Our target is a bacterial toxin of the BrnT family.

Its sequence is: MLSFAWDDRKAAANLAKHGVGFTEATEAFHDPYGVELIDDRFDYGEDRFIIIAMARNRCLTVAYAESNDAVRLISARPSTRTEQDAYFKAQG

The starting nanobody, numbered sequentially along the chain, is: QVQLQESGGGLVQAGGSLRLSCAASGGTDSIRVMGWFRQAPGKEREFVAASLRVDGYTYYADSVRGRFTISRDNAKNTVYLEMNSLKPEDTAVYYCAAKERYVLNWGKPGSYDFWGQGTQVTVSS

The two are predicted to dock like this:
């Protein structure tokens, strides 16, 4: 069974840096119209993905990795204007 | 490859209940979202409900919220749609759908990778 997972130290650092808690970041996955990108900027040794989606009343950009057992959150931040534009363009 | 088989459709009087089942087989470990769509004659296929594998989150179209319940039996790789307080407007062919990429664009039919054959639900007045 899949579940969300994360490193607590990284979650605290992300909150301090970006103002986004990872619990809030999981709500981005609940947006039926979110947009996913494959994160191939580096060879991470694993598949990594980026979602741009609404959580509560703001657009978030959330990076994550996936395994058979978990969706592991890596980072989360408010989306840039360009990322917000990509989100709305995908809606068509 | 993933195959989906719906069952449980039929004729029911308004106010009645039906339970649809969708059994998934063939490589189901890759499935991240399962959902239900429906299509009435002359209309486009529309979203009904979905269940996310990652946390069990369920989401419903406004037209069915409070009347329909999606649930999942992990041991059987089966998703259910419990339909209560049925209305003539619920008459449609109901389709089960599955998506290998979670959780994104799961409100749109075009994002789903696998589809069942459909099961007819007819609600008489």

Every structure and outcome here is a computed prediction, and none is a laboratory measurement.

We begin in the binder's CDR3. Introduce N105V+W106L and what you get is a large decline in predicted binding. N105 had made backbone hydrogen bonds with the target's P32 and G34, while W106 bonded to the backbone of F29 and P32 and lay against H30, D31 and P32. The variant has no reliable pose. Perhaps the new side chains disturb this backbone pairing, but we cannot separate their effects. We keep the starting design.

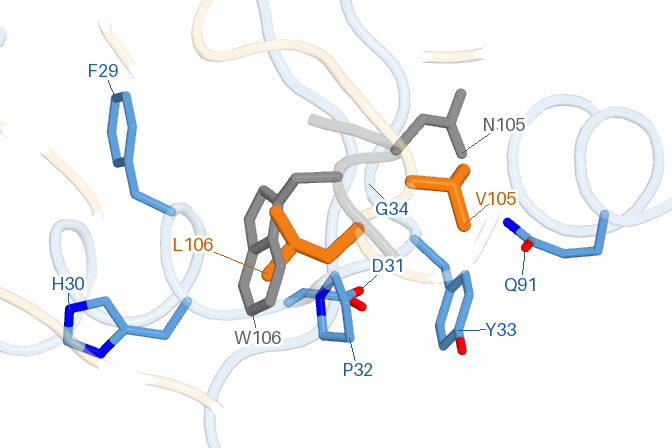
N105V+W106L is laid onto the earlier pose near target F29 to G34, with old side chains gray, new ones orange and target residues blue. Only one of the repeated predictions is pictured each time, with dashes for its possible hydrogen bonds; the text counts only contacts that most of the models share.

The R32N+G107L variant shows essentially unchanged predicted binding. In CDR1, R32 trades its salt bridge with target E66 and its contact with L2 for asparagine's hydrogen bond to E66. In CDR3, L107 rests against target P32 and Y33 where glycine had a backbone bond to P32. Gains and losses may cancel, and we keep neither mutation.

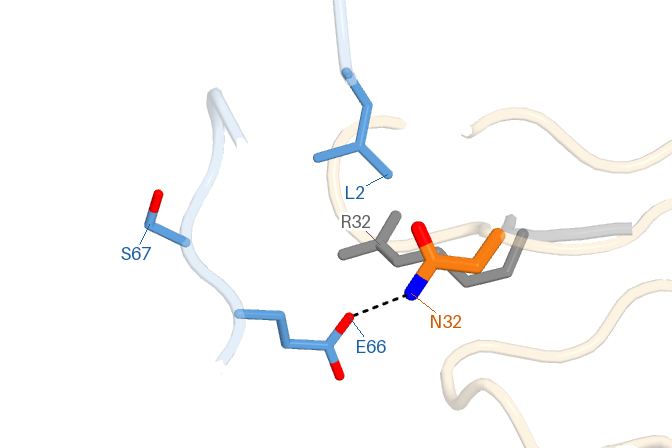
R32N is shown with target L2, E66 and S67.

The V54I variant of the binder roughly keeps its predicted affinity. This CDR2 residue sits against target L2, S3, F4 and V71, and isoleucine touches the same set. Its neighbours gain backbone bonds to L2, while binder N105 loses one to target P32. The patch seems to accept a slightly larger hydrophobic group without rewarding it, so valine stays.

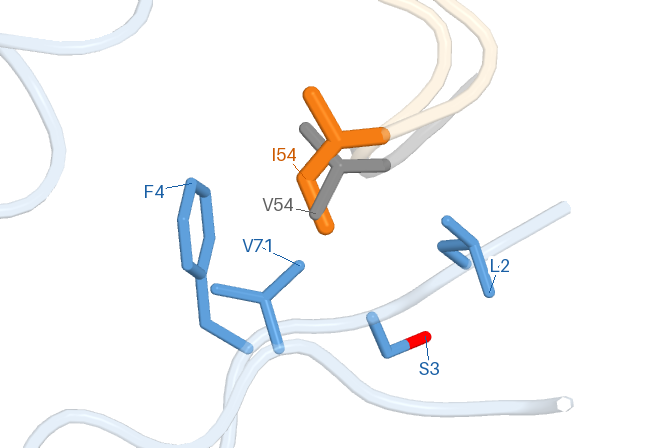
V54I is shown with target L2, S3, F4 and V71.

If the binder takes on Y57L+N105D, its engagement with the target will likely be severely impaired. Y57, in CDR2, had rested on target H30, and N105 had paired with the backbone of P32 and G34. No dependable pose emerges. Losing the ring could matter, as could putting a negative charge near target E36. We drop both.

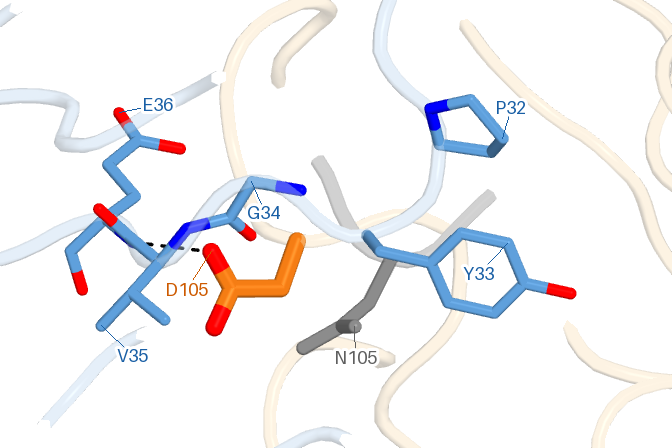
N105D is shown with target P32 through E36.

Carrying V103G, the binder is predicted to form a stronger interaction than the best design so far. The CDR3 valine had no steady contact, and glycine only grazes target G34, V35, E36 and I51. The contacts don't explain the gain, although removing a branched side chain may let the loop settle more comfortably. We carry V103G forward.

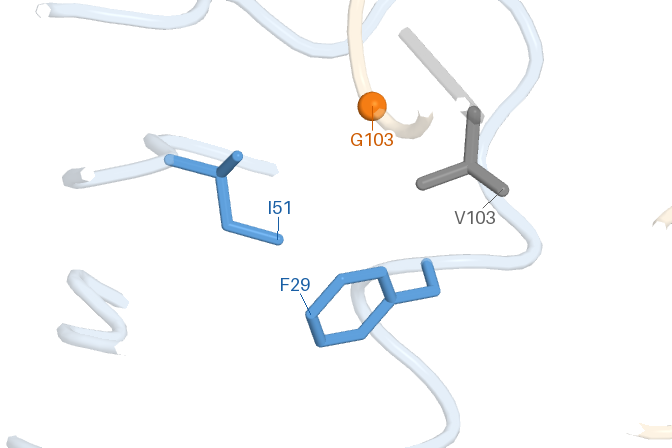
V103G is shown with target F29 and I51.

The complex with the L104S+K108R variant is predicted to bind more tightly than the best design so far. L104 had been lying against target E36. Serine instead hydrogen-bonds to the backbone of A28 and D31, pairs its own backbone with G34 and touches I51. Further along CDR3, arginine keeps lysine's contact with target Y33 and swaps a bond to the backbone of Q91 for bonds to that of Y33 and G34. Polar groups plausibly suit this exposed backbone, and both mutations stay.

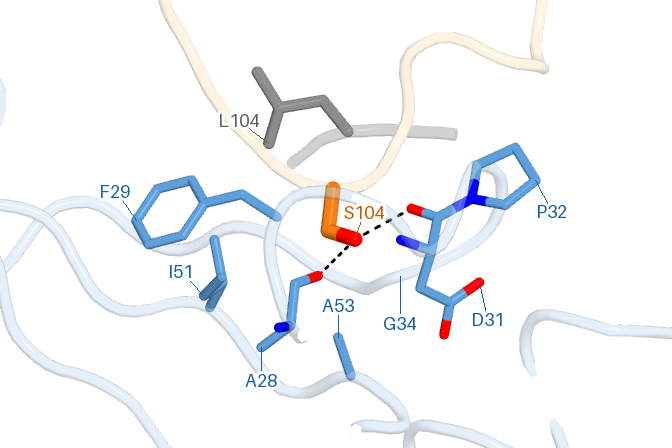
L104S is shown with target A28, F29, D31, P32, G34, I51 and A53.

Introduce D55M+N105Y and you get a steep fall in predicted binding. D55, in CDR2, had touched target F4 and hydrogen-bonded to H30, a bond methionine cannot reproduce. N105 was by now only brushing the target around P32, though tyrosine might crowd that space. With no trustworthy pose, both explanations are guesses, and we discard the pair.

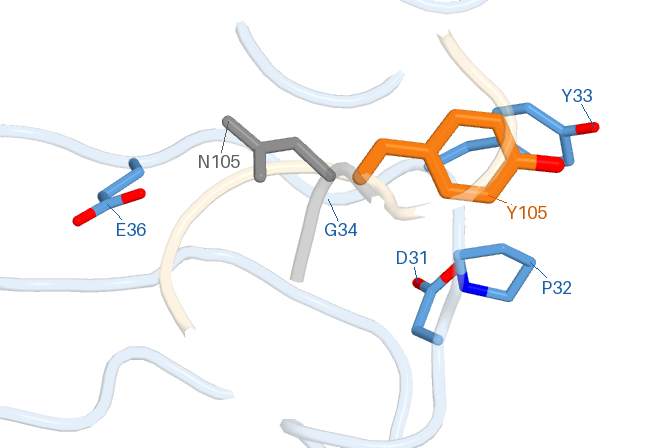
N105Y is laid onto the earlier pose beside target D31 to G34 and E36.

The Y102R+R108F variant shows poorer predicted binding. In CDR3, Y102 had lain against target L2, F29, E66 and V71, with a backbone bond to E66, whereas arginine merely skims E36. F108 still touches target Y33 but loses arginine's backbone bonds. A charge probably suits the largely hydrophobic site at 102 badly, though either loss could contribute. Neither is kept.

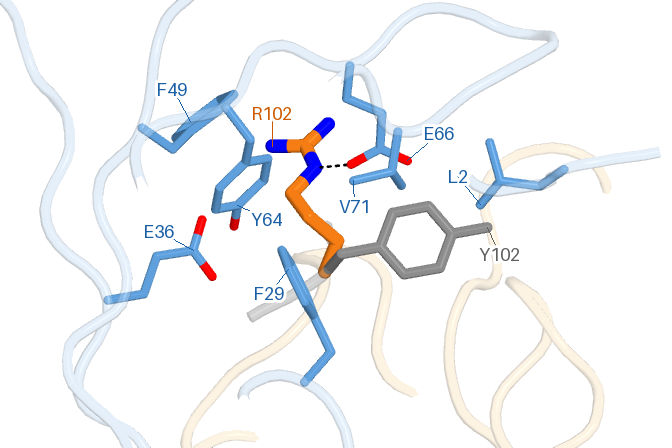
Y102R is shown with target L2, F29, E36, F49, Y64, E66 and V71.

The Y59Q+Y102R variant of the binder loses much of its predicted affinity. Y59, in CDR2, had set its ring against target P32, a common pairing for proline. With that ring and Y102's both gone, there is no convincing pose. Suspicion falls on R102 again, but it is never tested alone. We set this variant aside.

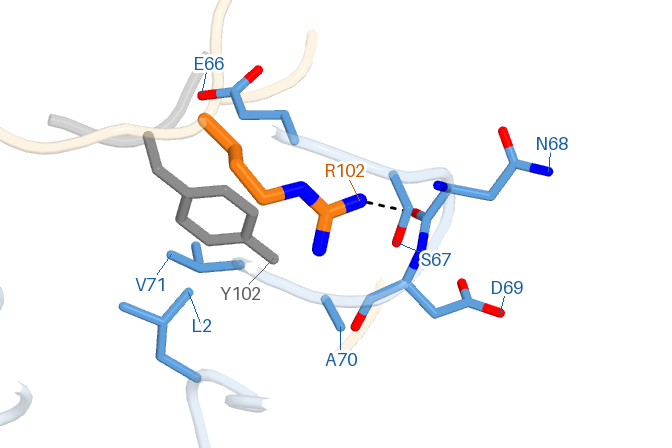
Y102R is shown with target L2 and E66 through V71.

If the binder takes on Y102A+S104N, its engagement will likely be enhanced. Alanine keeps the backbone bond to target E66 and the contact with V71, while giving up L2 and F29. N104 rests against target G34 and I51 without serine's hydrogen bonds. These thinner contacts don't account for the improvement, but position 102 evidently can do without a ring. Both mutations go forward.

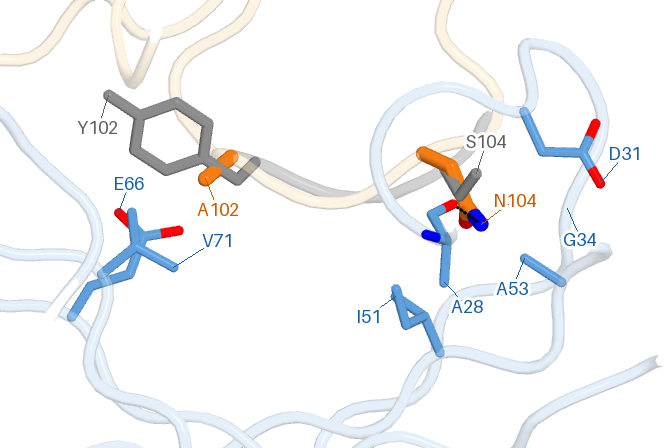
Y102A+S104N is shown with target A28, D31, G34, I51, A53, E66 and V71.

Carrying Y57R+G107R, the binder is predicted to interact far more weakly than the best design so far. Y57 had covered target H30, and G107 had a backbone bond to P32. The variant finds no reliable pose. Leucine was tolerated at 107 earlier, so the lost ring or the added charges seem likelier causes than the loss of glycine itself. We keep neither.

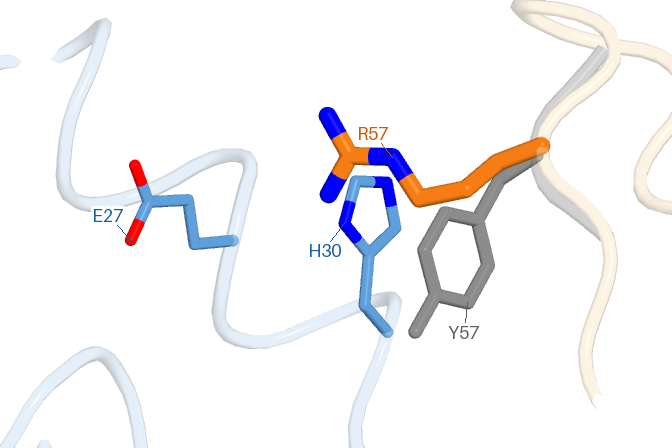
Y57R is laid onto the earlier pose beside target E27 and H30.

The complex with the R53M+A102M variant is predicted to bind more tightly than the best design so far. In CDR2, methionine barely reaches target L2, which R53 had rested on. M102 loses alanine's backbone bond to E66 but extends from V71 to target F29 and Y64, plausibly a good fit for a flexible hydrophobic chain. Nearby, binder R101 gains a salt bridge to target E66 and N104 a bond to the backbone of E36, while binder K99 loses its salt bridge to E36. We adopt the pair.

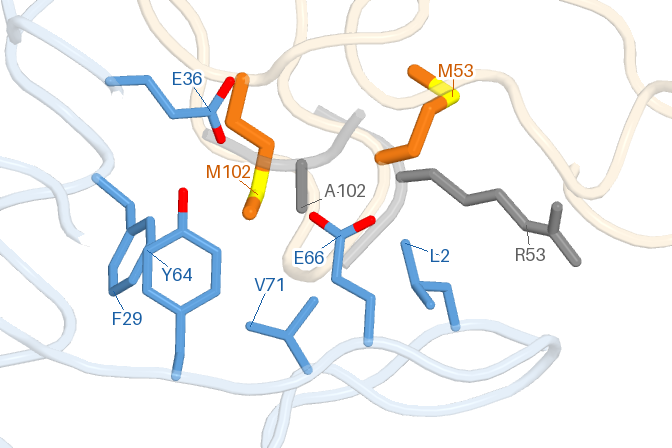
R53M+A102M is shown with target L2, F29, E36, Y64, E66 and V71.

Introduce N105I+W106L and the result is a sharp decline in predicted binding. Both original residues had backbone bonds to target P32, with N105 also touching Y33 and W106 lying on the proline. As in the first step, aliphatic replacements leave no credible pose, perhaps because they reshape the loop. The pair is dropped.

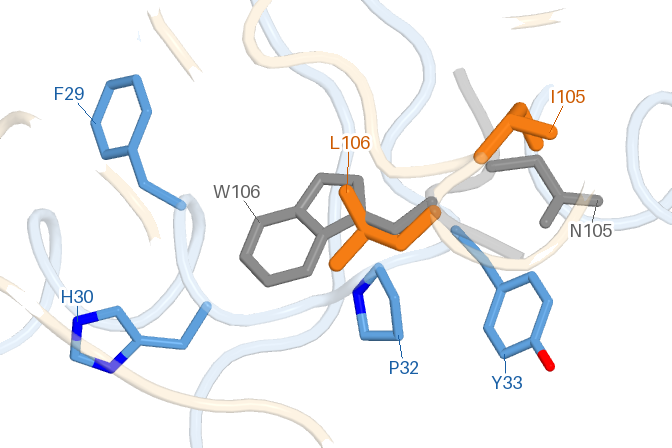
N105I+W106L is laid onto the earlier pose near target F29, H30, P32 and Y33.

The M53I+V54S variant shows much poorer predicted binding. M53's faint contact with target L2 disappears. Serine leaves valine's site on L2, S3, F4 and V71 and only grazes target D69. Valine had much more to lose, which makes V54S the likelier cause. We keep neither.

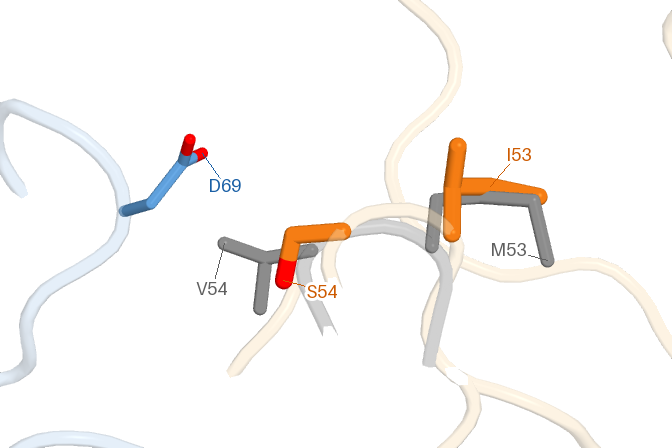
M53I+V54S is shown near target D69, with the old binder laid onto the new pose.

The V54S+Y59H variant of the binder suffers a large loss of predicted affinity. Histidine still lies on target P32 as tyrosine did, but serine has no steady contact, and binder D55 loses target F4. This again suggests that a small polar residue cannot hold valine's hydrophobic patch. We discard both.

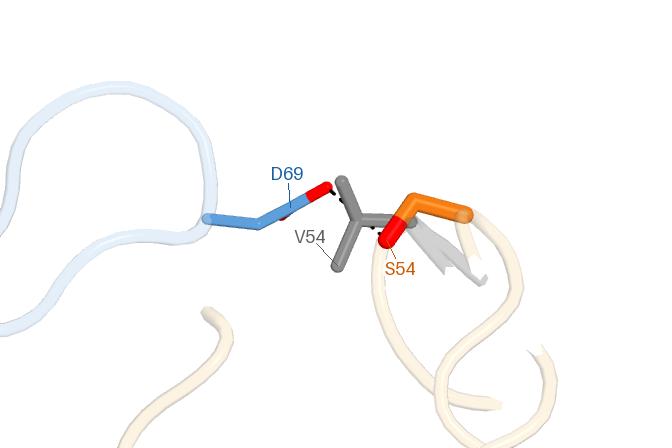
V54S is shown near target D69, with the old binder laid onto the new pose.

If the binder takes on M53H+V54T, its engagement will likely be badly impaired. Histidine brushes target L2, as methionine did. Threonine has valine's shape and keeps target L2, F4 and V71, losing S3, but it brings a hydroxyl to a nonpolar surface. That may be costly, although H53 could share the blame. CDR3's contacts also shift, with R101 losing its salt bridge to target E66. Neither mutation is retained.

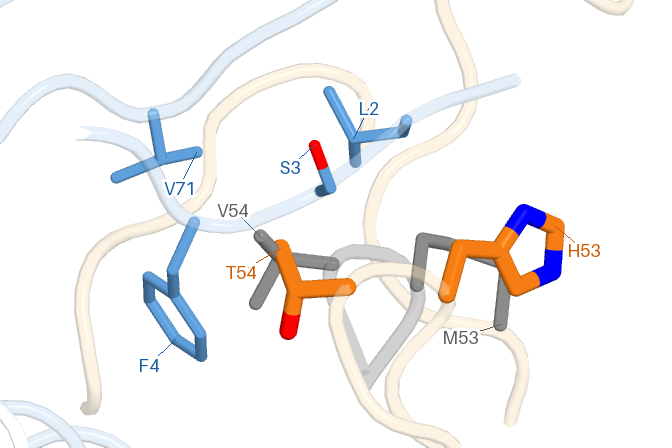
M53H+V54T is shown with target L2, S3, F4 and V71.

The best design overall therefore carries R53M+Y102M+V103G+L104N+K108R. It has a confidently modelled interface and is predicted to bind far better than the start.

Its sequence is: QVQLQESGGGLVQAGGSLRLSCAASGGTDSIRVMGWFRQAPGKEREFVAASLMVDGYTYYADSVRGRFTISRDNAKNTVYLEMNSLKPEDTAVYYCAAKERMGNNWGRPGSYDFWGQGTQVTVSS

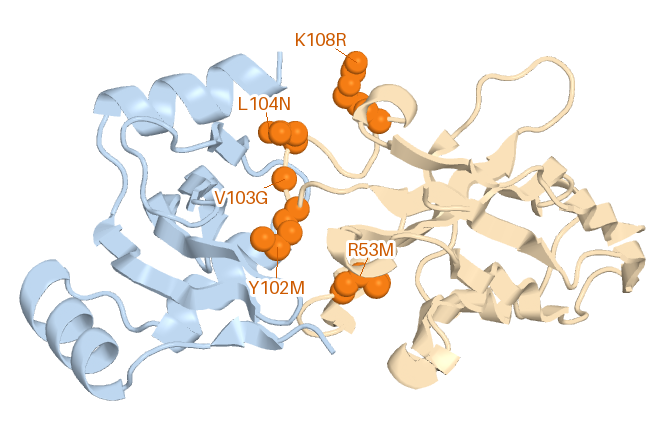
The final complex has the target in pale blue and the binder in pale orange, with side chains that differ from the start as orange spheres.

So what does this target want? The predictions favor hydrophobic side chains in two places: valine or isoleucine at binder position 54, against target L2, F4 and V71, and methionine at 102, against F29, Y64 and V71. They favor glycine at 103 and a compact polar residue at 104, leading into N105 and W106, so that CDR3 pairs with the target's backbone at P32 and G34. Around this core, binder R32 and R101 supply positive charge for target E66, with R101 also reaching E36. Binder D55 and Y57 meet target H30, and Y59 lies on P32.

The predictions disfavor serine or threonine at 54, arginine at 102, and replacing Y57, N105 or W106. Each of those warnings comes from paired mutations, so the blame on any single position remains an inference.